# A nanobody at the glutamate loop of a Weissella protein

A glutamate sits in a surface loop of a Gfo/Idh/MocA family protein from Weissella cibaria, near a pair of histidines where a helix ends. This patch was the site for a nanobody design run, in which a script made substitutions to the best design so far, the incumbent. Every structure and outcome here was computed, and nothing was measured.

Target sequence: MSLNWGIIGTGTIANEMAASLLAHQQPAMAVTARDQAKLTAFAEQYQIPKTYETVADLFADETIDAVYIATPHNTHFDFIKQALAHHKHVLAEKAITVSNEEYTIVRKLAQDAGLVLLEAMTPVHMPLFKRLRELINQGSLGQIKVINTTFGSHKPYDPKNRFLNLI

Starting nanobody: QVQLQESGGGLVQAGGSLRLSCTYSGQISSIYRLGWFRQAPGKERETVATILRLIDDTQYADAVKGRFTISRDNAKDTVYLEMNSLKPEDTAVYYCASRVHRRGSSEFNNWGQGTQVTVSS

Residues are numbered sequentially along each chain, without antibody conventions.

In the starting model, the binder's CDR1 laid Tyr32 against the target's Glu62, His86 and His87. From CDR2, Leu52, Leu54 and Ile55 gathered around target Ala85, while Asp57 hydrogen-bonded to target His86. In CDR3, Arg99 and Arg103 formed salt bridges with the target's Glu62 and Asp65, respectively, and His101 rested on target His87.

## CDR1 and the histidine pair

The first variant combined Y32N with R53H in CDR2, and was predicted to bind worse. Asn32 only grazed the target's Ala85, His86 and His87, while His53 gave up the arginine's faint contact with target Asp112. Elsewhere, binder His101 and the Gly104 backbone gained hydrogen bonds to target Glu62, and binder Asp57 lost its bond to His86. Neither substitution could be blamed individually.

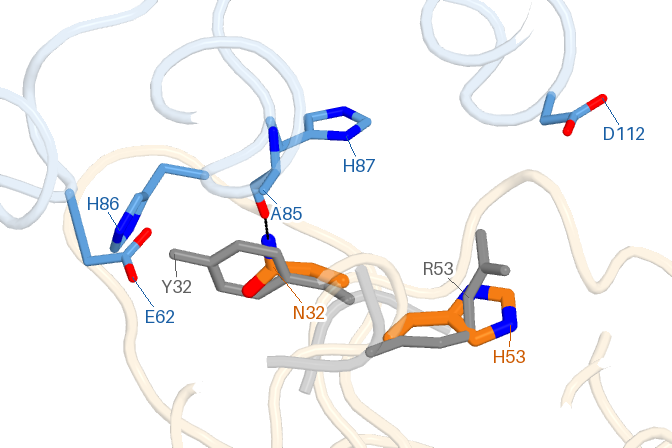
Y32N and R53H near target Glu62, His86, His87 and Asp112, with old side chains gray, new ones orange and target residues blue. In every panel, a dashed line is a polar contact in that particular model; some don't hold up in repeat predictions, and the text doesn't count them.

Computationally, the binder carrying Y32D alone compared favorably with the starting design, and became the incumbent. The contacts did not explain why. Asp32 surrendered the ring's packing and put a negative charge near target Glu62, and the hydrogen bonds gained and lost elsewhere matched those of the previous variant.

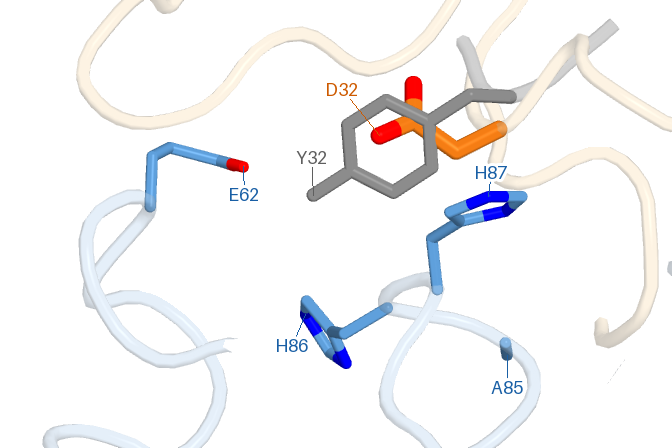
Y32D beside target Glu62, Ala85, His86 and His87.

## CDR3 and the acidic loop

With R99A and R102P, predicted affinity fell steeply. The binder could no longer be placed on the target with confidence. Arg99 had supplied a salt bridge to target Glu62, which Arg102 only brushed. Losing that bridge could have been responsible, but so could a proline restricting the shape of CDR3.

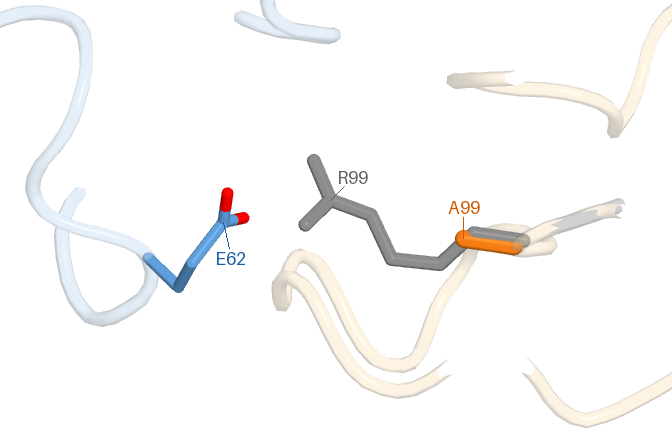
R99A near target Glu62, with the variant laid onto the earlier design's pose.

Put simply, H101R made the modelled binder stick less tightly. His101 had hydrogen-bonded to target Glu62 and leaned on His87. Arginine kept the His87 contact, bonded to the target backbone at Glu62 and Ile64, and formed a salt bridge with Asp65. It also approached the target's positively charged Lys88, a possible cost, but these richer contacts gave no clear reason for the decline.

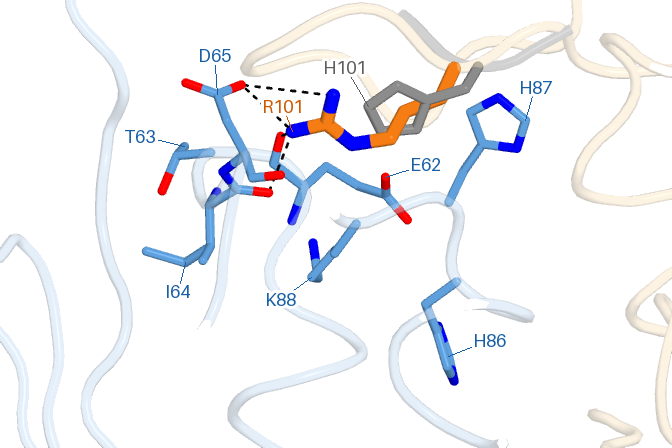
H101R among target Glu62, Ile64, Asp65, His87 and Lys88.

H101E was predicted to make binding far worse. No reliable pose emerged to replace the histidine's contacts with target Glu62 and His87. This part of the target offers carboxylates and backbone carbonyls, so a plausible reading is that glutamate, negatively charged and unable to donate a hydrogen bond, was a poor partner.

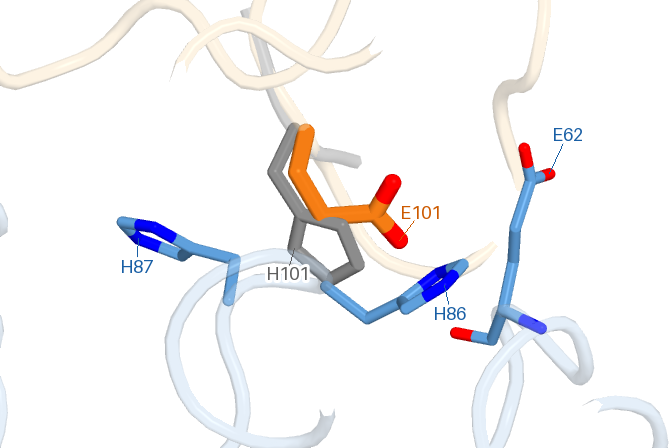
H101E beside target Glu62, His86 and His87.

The binder carrying both D32Y and H101R bound more favorably than the incumbent in the calculations, and replaced it. The restored Tyr32 removed the charge near target Glu62, covered Glu62, His86 and His87 again, and hydrogen-bonded to His86. Arg101 made its earlier contacts, still near Lys88, but now also lay against Glu62 and bonded to the His87 backbone. The binder's Ile31 backbone gained a bond to His87, while its Ile55 left target Gln82 and its Gly104 released Glu62.

Tyrosine had trailed aspartate when the binder carried His101, and arginine had trailed histidine when it carried Asp32. Their success together suggested that the two positions were coupled, perhaps because both meet the same target residues.

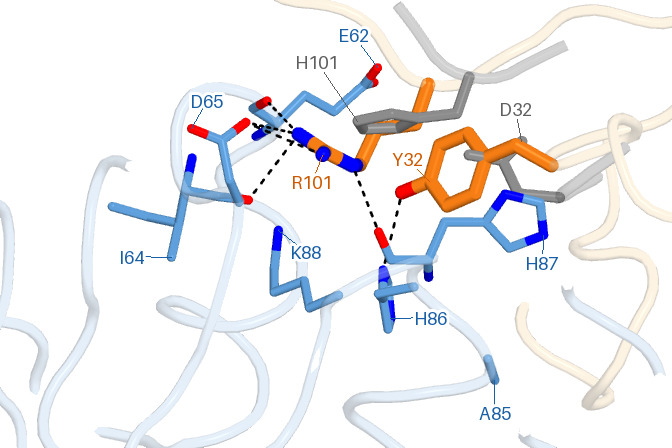
D32Y and H101R around target Glu62, Asp65, His86 and His87.

With S29L, D57E and R101P, expected affinity dropped sharply. No convincing complex was modelled. Binder Ser29 had rested on target Ala113, and Asp57 had only skimmed His86. Proline at 101 could reproduce none of the arginine's hydrogen bonds or its salt bridge, making it a natural suspect, though it was not tested alone.

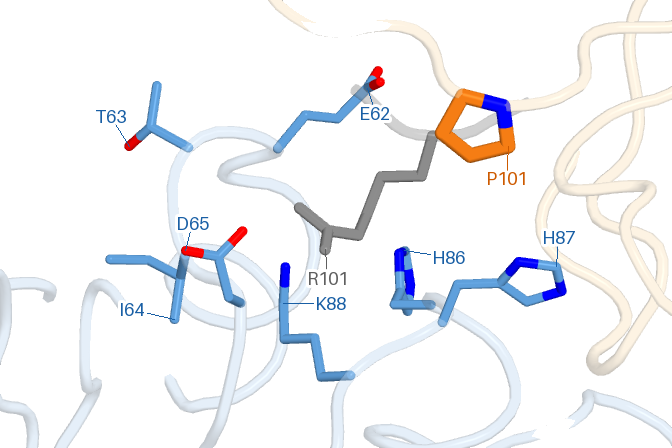
R101P near target Glu62, Ile64, Asp65 and His87, with the variant laid onto the earlier design's pose.

## CDR2 and the helical face

L54I with R103N left a binder predicted to stick far less tightly. Its position on the target became uncertain. Leu54 had nestled against the target's Ala85 and Leu109, while Arg103 had bridged to Asp65, touched Thr63 and bonded to the Ser2 backbone. Isoleucine branches closer to the backbone than leucine, and asparagine lacks arginine's reach and charge, so either could have disturbed the fit.

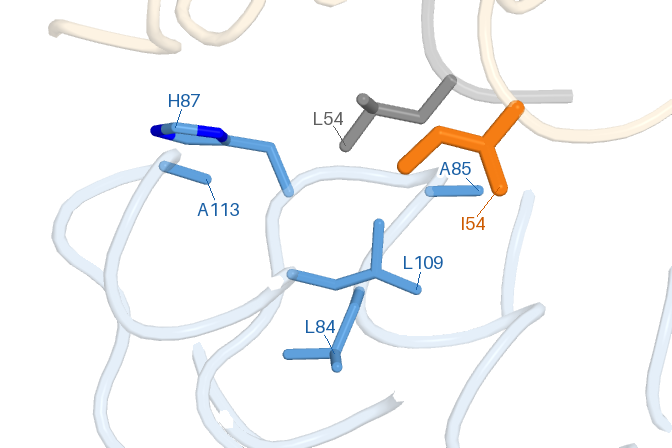
L54I near target Ala85, Leu109 and Ala113.

R33K, D57E and F108W together were predicted to improve binding, and all were carried forward. Where Asp57 had hardly reached target His86, Glu57, longer by one carbon, formed a hydrogen bond. Binder positions 33 in CDR1 and 108 in CDR3 had no lasting target contact before or after. The new bond was the most visible explanation, but indirect effects from the other substitutions could not be excluded.

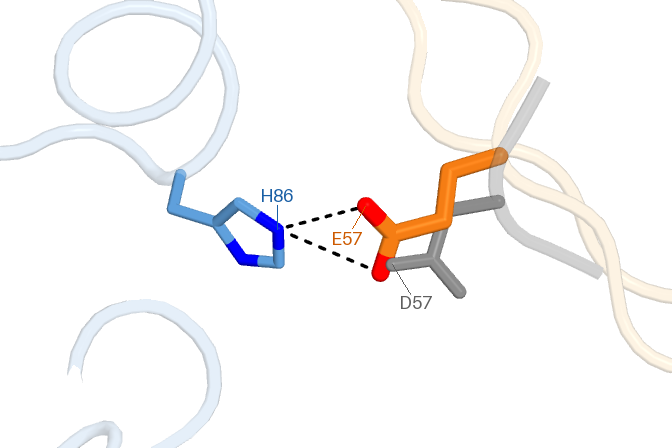
D57E beside target His86.

## The rim of the interface

Computationally, the variant with S106A and N109D bound comparably to the incumbent, which stayed in place. Neither CDR3 position engaged the target steadily in either form, consistent with the neutral result. The binder's Arg102 backbone picked up a hydrogen bond to target Glu62 without evident benefit.

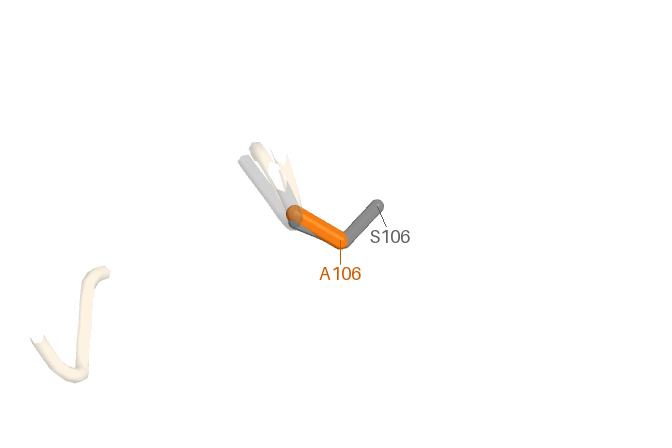
S106A, with no target residue close enough to be drawn.

With S30R, S105G and S106A, predicted affinity stayed about where it was, and the incumbent was kept. Arg30, like the serine, only brushed target His87. Gly105 turned a faint contact with target Glu62 into a backbone-to-backbone hydrogen bond, and Ala106 settled against the same residue. Binder Tyr32 switched its hydrogen bond from His86 to Glu62, and Arg103 gained contacts with the target's Met1 and Leu3. Meanwhile, binder Ser29 and Arg53 lost their holds on target Ala113 and Asp112, so gains and losses may have cancelled.

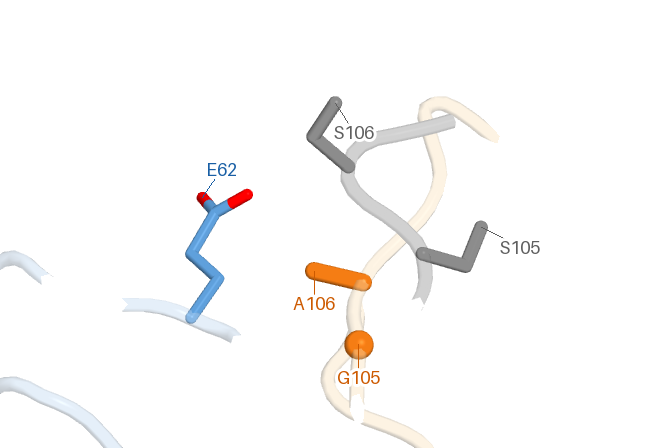
S105G and S106A near target Glu62, with the old binder laid onto the new pose.

In the model, S29D, E57R and R102P made the binder stick much less tightly. No dependable pose was found. Ser29, previously against target Ala113, became an acid near target Asp112, and Glu57, the partner of target His86, had its charge reversed. Arg102 had contributed little direct contact, but both variants containing Pro102 lost their pose, which cast suspicion on the proline without isolating it.

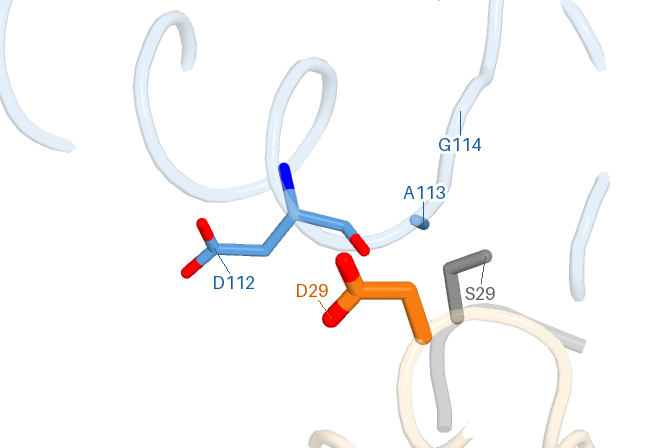
S29D near target Asp112, Ala113 and Gly114.

## Across the site, from Asp112 to Glu62

S29M with R101Y was predicted to weaken binding. Met29 lay against target Asp112, whereas serine had touched Ala113. Tyr101 preserved much of the arginine's network, including bonds to the target backbone at Glu62 and Ile64, but swapped the Asp65 salt bridge for a hydrogen bond and dropped the His87 backbone bond. Binder Ile31 also lost its bond to His87, while Tyr32 gained one to Glu62. A looser hold on Asp65 and His87 may have mattered, although Met29 could have contributed too.

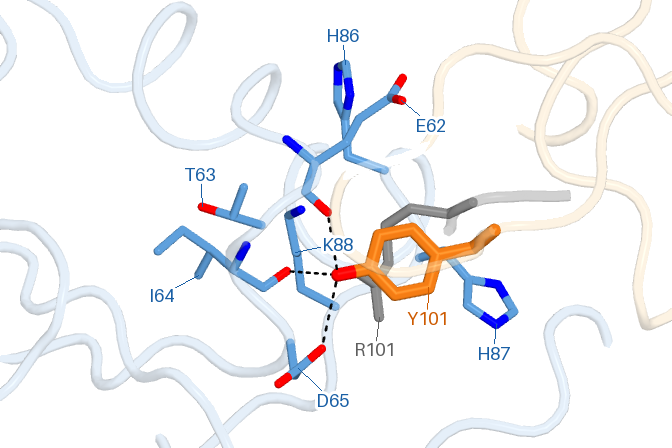
R101Y among target Glu62, Ile64, Asp65, His87 and Lys88.

The binder carrying S29K and S105D was computed to bind about as well as the incumbent, and did not replace it. Lys29 traded the serine's contact with target Ala113 for one with Asp112 and a hydrogen bond to the Gln111 backbone, while binder Leu54 took up contact with Ala113. Asp105, like the serine, only skirted target Glu62. Both positions appeared to have some latitude.

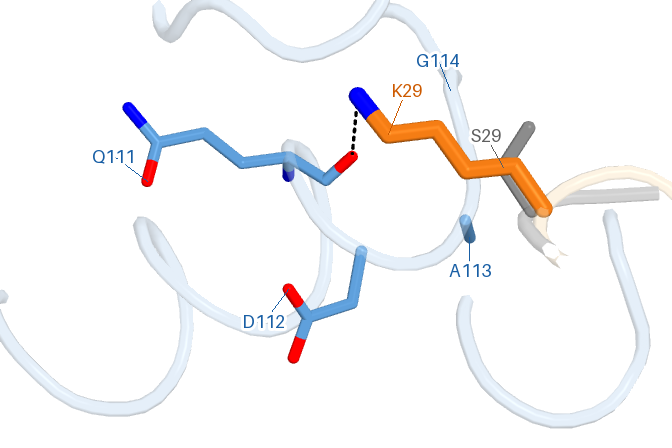
S29K beside target Gln111, Asp112 and Ala113.

With Y32V and E57V, predicted affinity fell a long way. Val32 still touched the target's histidine pair but no longer reached Glu62, and Val57 made no stable contact. Neither side chain could hydrogen-bond to His86. Binder Leu52 slipped off target Ala85, and Arg101 lost its packing against Glu62 and its bond to the His87 backbone. New links to Glu62, a salt bridge from Arg101 and a backbone bond from Gly104, evidently did not compensate. The substitutions' separate effects remained unknown.

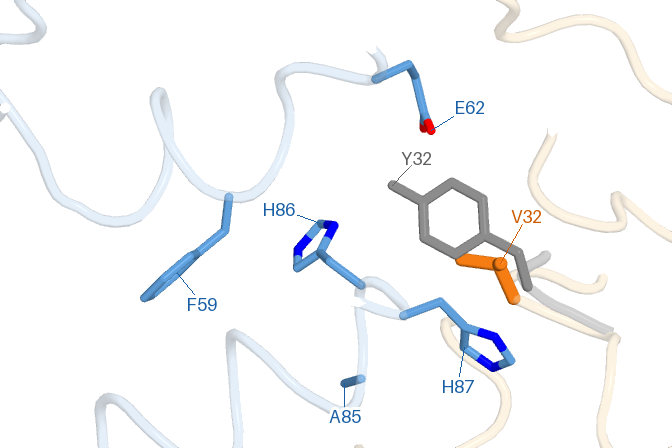
Y32V near target Glu62, Ala85, His86 and His87.

## What this target wants from a binder

The best design carried R33K, D57E, H101R and F108W, with its original Tyr32 restored. It was predicted to bind far better than the starting nanobody, through a confidently modelled interface.

Final nanobody: QVQLQESGGGLVQAGGSLRLSCTYSGQISSIYKLGWFRQAPGKERETVATILRLIDETQYADAVKGRFTISRDNAKDTVYLEMNSLKPEDTAVYYCASRVRRRGSSEWNNWGQGTQVTVSS

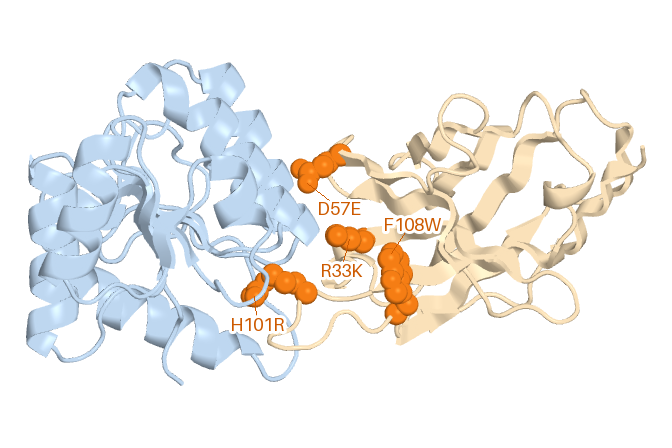
The final complex, with the target pale blue, the binder pale orange and side chains that differ from the start as orange spheres.

The predictions favored long, positive hydrogen-bond donors facing the target's acidic loop: binder Arg99 at Glu62, and Arg101 and Arg103 at Asp65 and nearby backbone. Arg101 was favored in partnership with Tyr32, whose ring covered the target's Glu62 and histidine pair. The best model also offered target His86 a polar partner of sufficient reach in Glu57, and surrounded target Ala85 with the hydrophobic Leu52, Leu54 and Ile55. The evidence for positions 54, 57, 99 and 103 came only from combined substitutions, and 52 and 55 were never varied.

The clearest thing to avoid was glutamate at binder position 101. The predictions also disfavored variants that put proline at 101 or 102, shortened Arg99 or Arg103, or placed valine at both 32 and 57. Binder positions 29, 30, 105, 106 and 109 accepted some substitutions, but extra contacts around that rim brought no clear predicted gain.